User: The target is vacuolar protein-sorting-associated protein 25 (Vps25) from Dictyostelium discoideum: MSNQVFQFPPYYHKEPFFTIQPILNTRKKQFQMWQDLILQYCRYYKIYELDINESIKSNSVLFNNEKINRKLSREALKSIIDDIIENGFAEWVDKEKEKEKEKDKDNNNNNRVLIMWRKPDEWASLIYKWVADCGLLNTVLTVWEIQNGDDSKKQEFHQLNTTILMKSLKVLEKQSKCQTFSQDENVGVKFFSI

The starting antibody Fv, with heavy (HC) and light (LC) chains each numbered sequentially, is: VH: QVQLQESGPGLVKPSETLSLTCTVSGGSISYYYWTWIRQPPGKGLEWIGYIYFRGETEYNPSLKSRATISVDTSKNQFSLKLSSVTAADTAVYYCARQEIYHNPYKWSDAFDIWGQGTLVTVSS VL: AIQMTQSPSSLSASVGDRVTITCRASQGIRNTLGWYQQKPGKAPKLLIYAASSLQSGVPSRFAGRGSGTDFTLTISSLQPEDFATYYCLQDYNYPYTFGQGTKVEIK

Computed backbone of the complex, before any changes:
Amino acid sequence: MSNQVFQFPPYYHKEPFFTIQPILNTRKKQFQMWQDLILQYCRYYKIYELDINESIKSNSVLFNNEKINRKLSREALKSIIDDIIENGFAEWVDKEKEKEKEKDKDNNNNNRVLIMWRKPDEWASLIYKWVADCGLLNTVLTVWEIQNGDDSKKQEFHQLNTTILMKSLKVLEKQSKCQTFSQDENVGVKFFSI
Amino acid sequence: QVQLQESGPGLVKPSETLSLTCTVSGGSISYYYWTWIRQPPGKGLEWIGYIYFRGETEYNPSLKSRATISVDTSKNQFSLKLSSVTAADTAVYYCARQEIYHNPYKWSDAFDIWGQGTLVTVSS
Amino acid sequence: AIQMTQSPSSLSASVGDRVTITCRASQGIRNTLGWYQQKPGKAPKLLIYAASSLQSGVPSRFAGRGSGTDFTLTISSLQPEDFATYYCLQDYNYPYTFGQGTKVEIK
């Protein structure tokens, strides 16, 4: 469809953007700009997860501007990701391993991060509208049909990350707009009229 | 090439709301901080506040209770509303772009592009 | 709020004079200071950012110095187009604050 490349914002070409700023008000602006950049880049390429180690190892263009010879350090990137998580636009994929208190020194904890460039409540609204528009209320769909089925091919949630999709269905469940259930290896969902 | 133009009523009655719009042309409003600054006739400059194009704001505490800055990215515009105005609010109002300047490691901000300014008079 | 005090409030000078304007911050602001020129009826124009860095298109006769609390703007050889009011601005902390201005007049 499109062979366009992501157009980086003007501040991506500013050398101090890649160094954590010591003045707190400046750092707040810096982190807001990094959040916006990361979310827009991930939206453009439909990226739902980032791997911090792989991003650094591969010199990902998101975090490494070769034109001005500047890149984020790992510590800077982690600080920026922690801020995005605090703002509700990302979360650690591996956080349950930390809670399980594995004693091994596996440094993969806090490495993969889920990027929610559209929040689950917004995805929920898009999915519910589609279900209603297609006349599928009060029928059972599988999660696979929503995510990968032929009927959803034109929808923005087609091939949505499974974790985000389940979070979005949970939002609808809290609103009494659907109920999920498991059968064998499948997850089904029934959407209700309100 | 980027140009800023203030627009709005030049005369506002006391106790009413001053409302101004800044239109950005020759460039995008996206990815910048946008600022309102005012200057009473014959006096110095006062920073009112800014908005990031995503909607985050910061205000001068002296005006925070009365000032609202908003942005409309679809129109490439940002706006100022100042409620409950008095004669003390008579000023030339400027909009400005905030730019990050090169330094190898230190962030430096400045207002690199200004509108021409619009006089707003608060009078009965 | 950080107060910025400029000195002098006004001065008279002749073309070719060396002019120095000072700006003092009420607390340390590192180098987060800009200098702006304003001619009557016009918007301010950025001259100097980060205390000492010259904005593109600004003549080299303008020079900024200082860090911390004490800053200067120097015009090494005053030209007819330099008669204006000059303002310093700190962007270290909110609210951003300007000095009260220094008017440079022709003698």

Advisor: All structures and binding effects here are computed predictions, not measurements.

User: The first step is HC Asn103 to Ala. The asparagine only grazes target Pro16. Would the antibody hold on more firmly?

Advisor: No, it is predicted to hold about as firmly as before. Alanine also just grazes Pro16, which suggests that neither side chain contributes much. The starting sequence remains the working design.

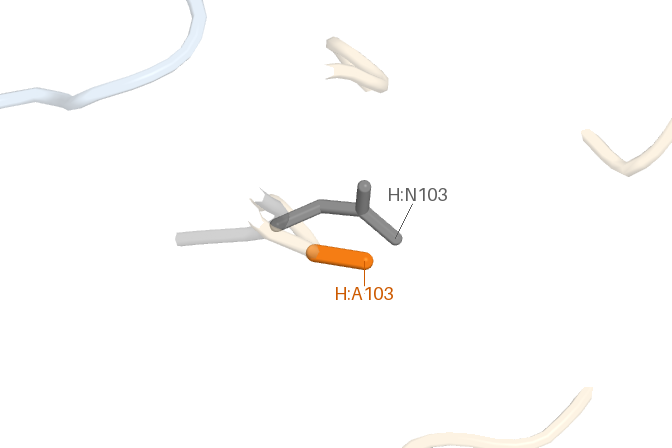
HC Asn103 to Ala, with the old side chain gray and the new one orange; target residues, blue in close-ups, are too distant to be drawn here. In every panel, a dashed line is a polar contact in that particular model; the description keeps to bonds found in a majority of the models.

User: HC Tyr33 rests against target Lys29 and Met33. Is HC Tyr33 to Lys a neutral mutation?

Advisor: No, it is predicted to be highly detrimental and is dropped. No reliable binding pose emerges, so the new contacts are unknown. Losing the ring against Met33 and bringing a positive charge near Lys29 could both hurt.

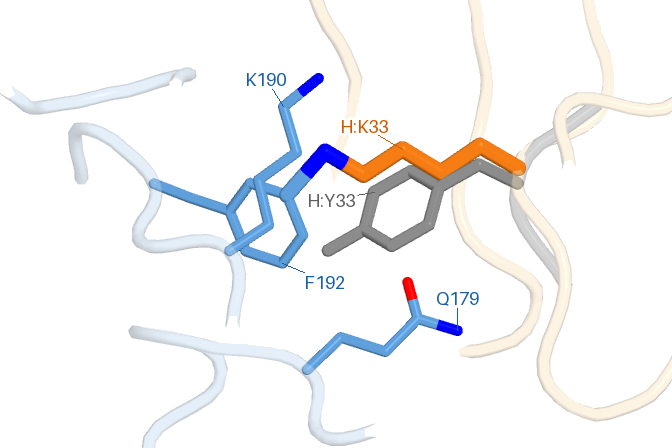
HC Tyr33 to Lys, with the old binder laid onto the new pose and target Gln179, Lys190 and Phe192 shown.

User: HC Phe53 lies against target Asp36. True or false: HC Phe53 to Tyr would favor binding.

Advisor: True, as modelled. The ring still meets Asp36 and the residue now hydrogen-bonds to it. The added hydroxyl probably suits a carboxylate better than a bare ring does. HC Tyr53 joins the working design.

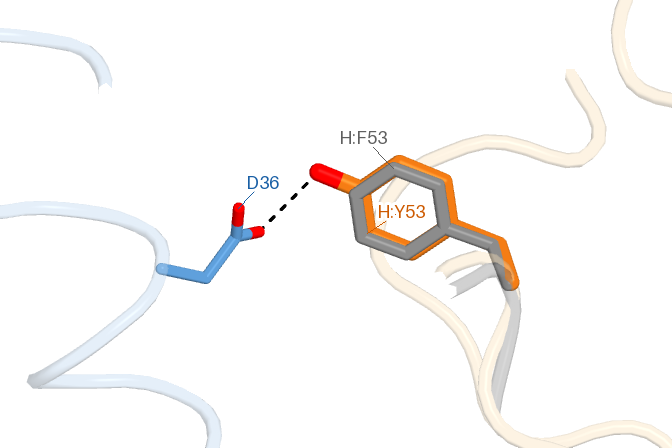
HC Phe53 to Tyr, beside target Asp36.

User: HC Tyr31 covers target Pro9, Pro10 and Tyr11. Is binding worse or better with HC Tyr31 to Leu?

Advisor: Worse, by prediction, so tyrosine stays. Leucine reaches only Pro9, and among other shifts, HC Glu58 loses its salt bridge to target Lys28. Prolines stack well on aromatic faces, which a smaller, branched side chain probably cannot replace.

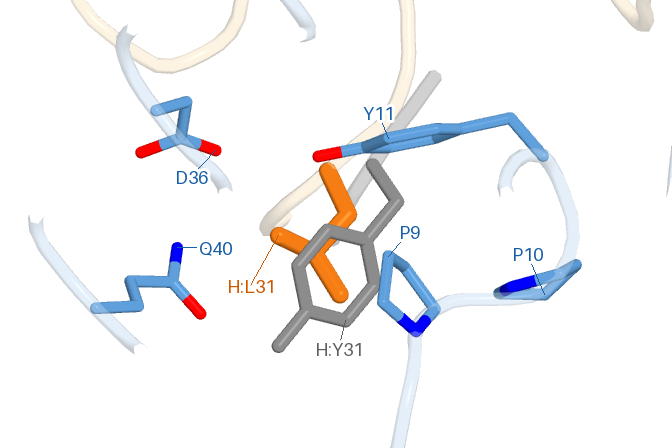
HC Tyr31 to Leu, with target Pro9, Pro10, Tyr11, Asp36 and Gln40.

User: With HC Tyr31 to Lys at that same patch, would the antibody grip more firmly?

Advisor: No, the predicted grip is far weaker, and the mutation is discarded. The complex is too uncertain to assign contacts. A flexible, charged chain is likely a poor partner for those three target rings.

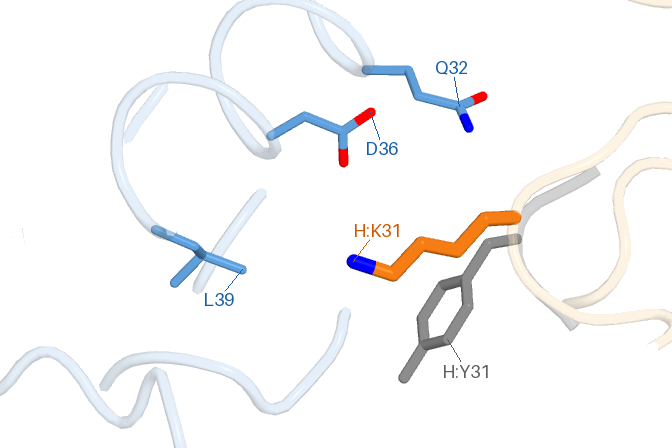
HC Tyr31 to Lys, with the old binder laid onto the new pose and target Gln32, Asp36 and Leu39 shown.

User: Is HC Tyr31 to Trp, again facing target Pro9, Pro10 and Tyr11, neutral for binding?

Advisor: No, it is predicted to be beneficial. Tryptophan keeps those contacts and extends to target Phe6, Asp36, Leu37 and Gln40, while HC Tyr52 gains a hydrogen bond to target Tyr11. The larger ring system seems to fill this partly hydrophobic patch more completely. HC Trp31 is carried forward.

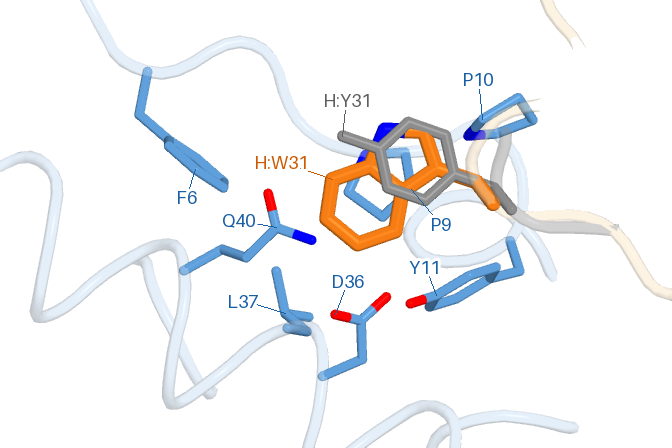
HC Tyr31 to Trp, with target Phe6, Pro9, Pro10, Tyr11, Asp36, Leu37 and Gln40.

User: This step combines HC Trp31 to Tyr, HC Gln98 to Met and LC Arg30 to Met. The tryptophan spans that patch, the glutamine brushes target Lys29, and the arginine leans on target Pro22. True or false: the combination would favor binding.

Advisor: False; it is expected to disfavor binding slightly and is not kept. HC Tyr31 hydrogen-bonds to target Gln40 but gives up Phe6, Asp36 and Leu37. HC Met98 settles against target Lys29, and LC Met30 against target Ile23. The smaller ring may be the cost, but this step cannot separate the three mutations.

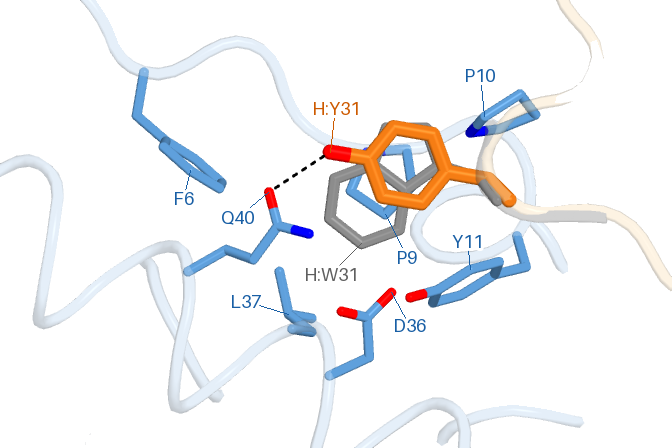
HC Trp31 to Tyr, with target Phe6, Pro9, Pro10, Tyr11, Asp36, Leu37 and Gln40.

User: HC Tyr52 hydrogen-bonds to target Tyr11 and Asp36 and touches Gln32 and Met33. HC Tyr53 hydrogen-bonds to target Asp36 and Gln40. Is binding worse or better with HC Tyr52 to Arg plus HC Tyr53 to Thr?

Advisor: Far worse in the prediction, with no trustworthy pose, so both tyrosines stay. Arginine could in principle pair with Asp36, but removing both rings probably dismantles a fitted network of packing and hydrogen bonds. Neither mutation can be blamed alone.

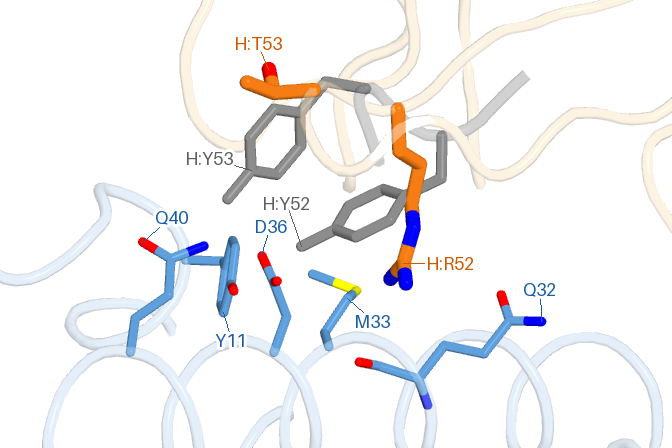
HC Tyr52 to Arg and HC Tyr53 to Thr, with target Tyr11, Gln32, Met33, Asp36 and Gln40.

User: HC Gln98 skims target Lys29, while LC Asn93 hydrogen-bonds to target Asn25 and LC Tyr94 rests against it. With HC Gln98 to Trp, LC Asn93 to Gln and LC Tyr94 to Gln, would the antibody hold more firmly?

Advisor: Yes, more firmly as modelled, and all three enter the working design. HC Trp98 hardly meets Lys29, and LC Gln93 hardly meets Asn25. However, LC Gln94, LC Tyr96 and the LC Asp91 backbone now hydrogen-bond to Asn25, and the HC Pro104 backbone bonds to target Arg70. Better polar pairing around Asn25 may explain the gain, though no single mutation can take the credit.

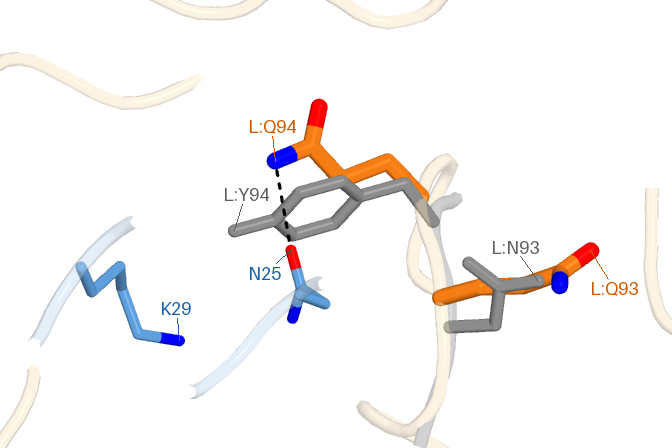
LC Tyr94 to Gln and LC Asn93 to Gln, with target Asn25 and Lys29.

User: HC Lys106 makes only glancing contact with target Pro16 and Gln21. Is HC Lys106 to Gly neutral?

Advisor: Yes, it is computed to be neutral, and the working design stands. Glycine is just as peripheral, while contacts elsewhere come and go. The lysine side chain appears dispensable.

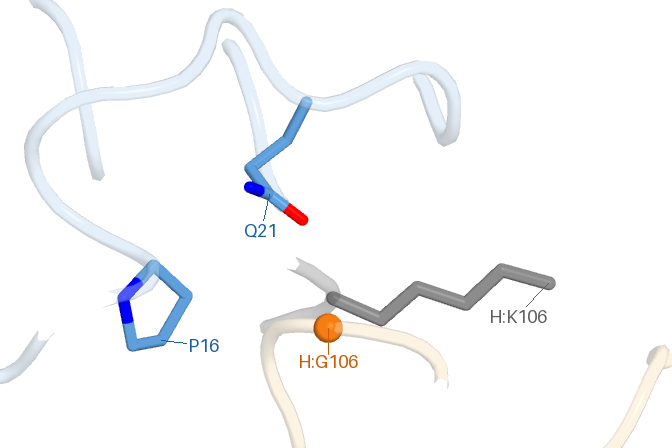
HC Lys106 to Gly, with target Pro16 and Gln21.

User: HC Ile100 nestles against target Lys14 and Met33, with a backbone hydrogen bond to Lys14. True or false: HC Ile100 to Tyr would favor binding.

Advisor: False; it is predicted to disfavor binding, so isoleucine stays. Tyrosine touches target Lys14 and Pro16 and bonds to the Phe17 backbone, but loses Met33 and the bond to Lys14. The salt bridge from HC Glu99 to Lys14 also goes. The ring may be too bulky to sit where isoleucine does.

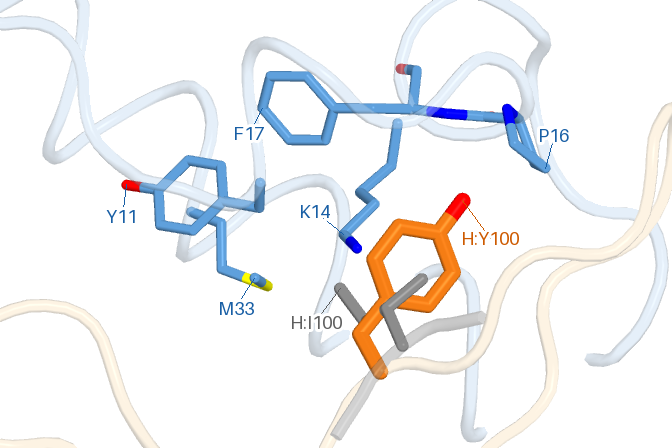
HC Ile100 to Tyr, with target Tyr11, Lys14, Pro16, Phe17 and Met33.

User: At the same site by target Lys14 and Met33, is binding worse or better with HC Ile100 to Gln?

Advisor: Predicted binding is worse, and the mutation is dropped. Glutamine keeps the backbone bond but loses the packing against both residues. Together with the tyrosine result, this suggests a need for a compact, nonpolar side chain.

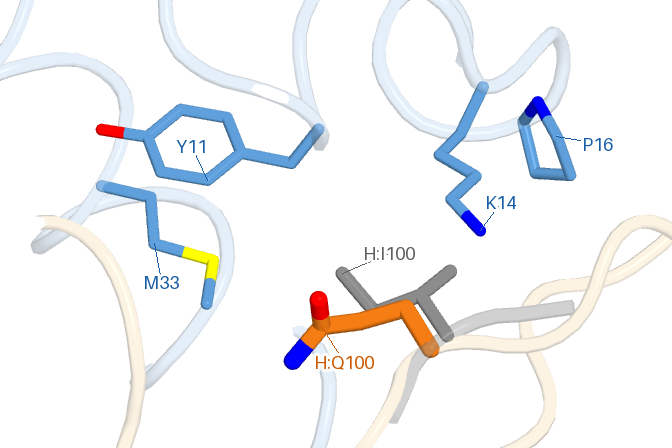
HC Ile100 to Gln, with target Tyr11, Lys14, Pro16 and Met33.

User: Would HC Lys106 to Asn, at the fringe of target Pro16 and Gln21, give a firmer hold?

Advisor: No, the modelled hold is probably weaker, so lysine stays. Asparagine barely reaches those residues either. Elsewhere, HC Tyr53, HC Ile100 and HC His102 lose hydrogen bonds to target Gln40, Lys14 and Glu15, respectively. The loop may shift, but the direct contacts do not explain why asparagine would differ from glycine.

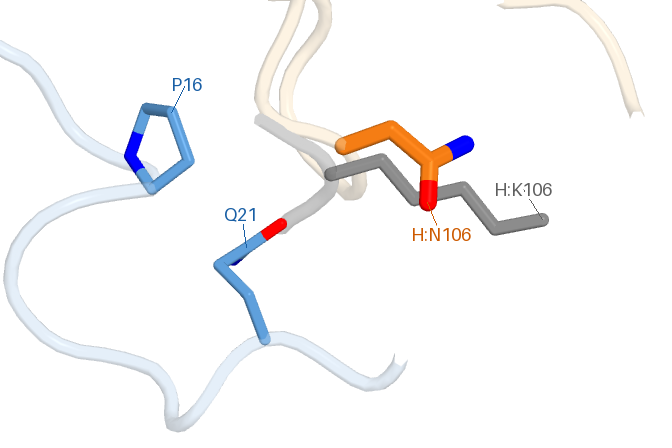
HC Lys106 to Asn, with target Pro16 and Gln21.

User: HC His102 touches target Lys14 and Glu15, hydrogen-bonding to the latter, and LC Arg30 lies across target Pro22 and Ile23. Is HC His102 to Asp plus LC Arg30 to Trp neutral?

Advisor: Yes, neutral by prediction, and neither is adopted. HC Asp102 still touches Lys14 and bonds to the Glu15 backbone, but sits near that residue's negative charge. LC Trp30 covers the same pair as arginine. Gains and losses may cancel.

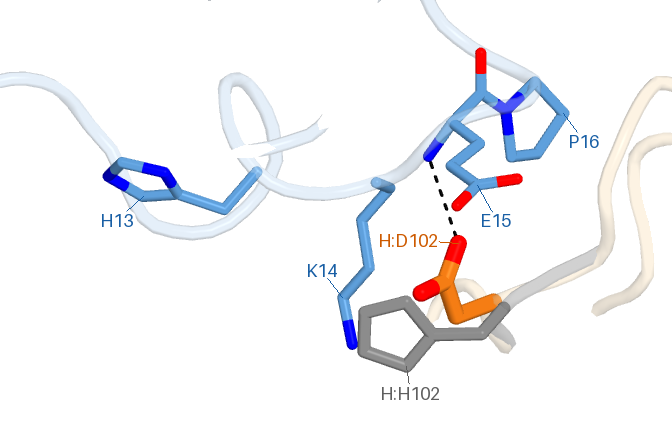
HC His102 to Asp, with target His13, Lys14, Glu15 and Pro16.

User: Which design ranks best overall?

Advisor: The one carrying HC Tyr31 to Trp, HC Phe53 to Tyr, HC Gln98 to Trp, LC Asn93 to Gln and LC Tyr94 to Gln. It has a confidently modelled interface and is predicted to bind far better than the start.

Its sequence is: VH: QVQLQESGPGLVKPSETLSLTCTVSGGSISWYYWTWIRQPPGKGLEWIGYIYYRGETEYNPSLKSRATISVDTSKNQFSLKLSSVTAADTAVYYCARWEIYHNPYKWSDAFDIWGQGTLVTVSS VL: AIQMTQSPSSLSASVGDRVTITCRASQGIRNTLGWYQQKPGKAPKLLIYAASSLQSGVPSRFAGRGSGTDFTLTISSLQPEDFATYYCLQDYQQPYTFGQGTKVEIK

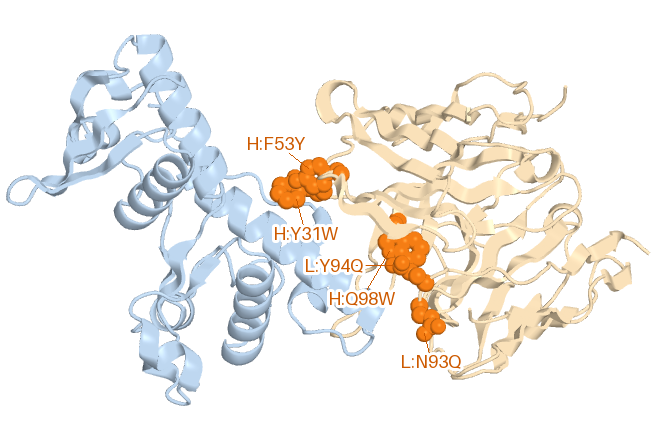
The whole final complex, with the target pale blue, the binder pale orange and side chains that differ from the start as orange spheres.

User: What does this target want from a binder?

Advisor: The predictions favor a large aromatic at HC 31 over target Phe6, Pro9, Pro10 and Tyr11, and tyrosines at HC 52 and HC 53 bonding to target Asp36. Around target Met33, they favor tyrosine at HC 33 and a compact hydrophobe at HC 100. LC hydrogen-bond partners for target Asn25, including LC Gln94, look useful, though that evidence comes from combined mutations.

The modelled interface also draws on residues left unvaried: HC Trp107 packs broadly, and HC Glu58, HC Glu99 and HC Asp109 pair with target Lys28, Lys14 and Lys29. The mutations at HC 103 and HC 106 offer no predicted gain.

The predictions disfavor lysine at HC 31 or HC 33, leucine at HC 31, tyrosine or glutamine at HC 100, and trading the paired HC tyrosines at target Asp36 for arginine and threonine.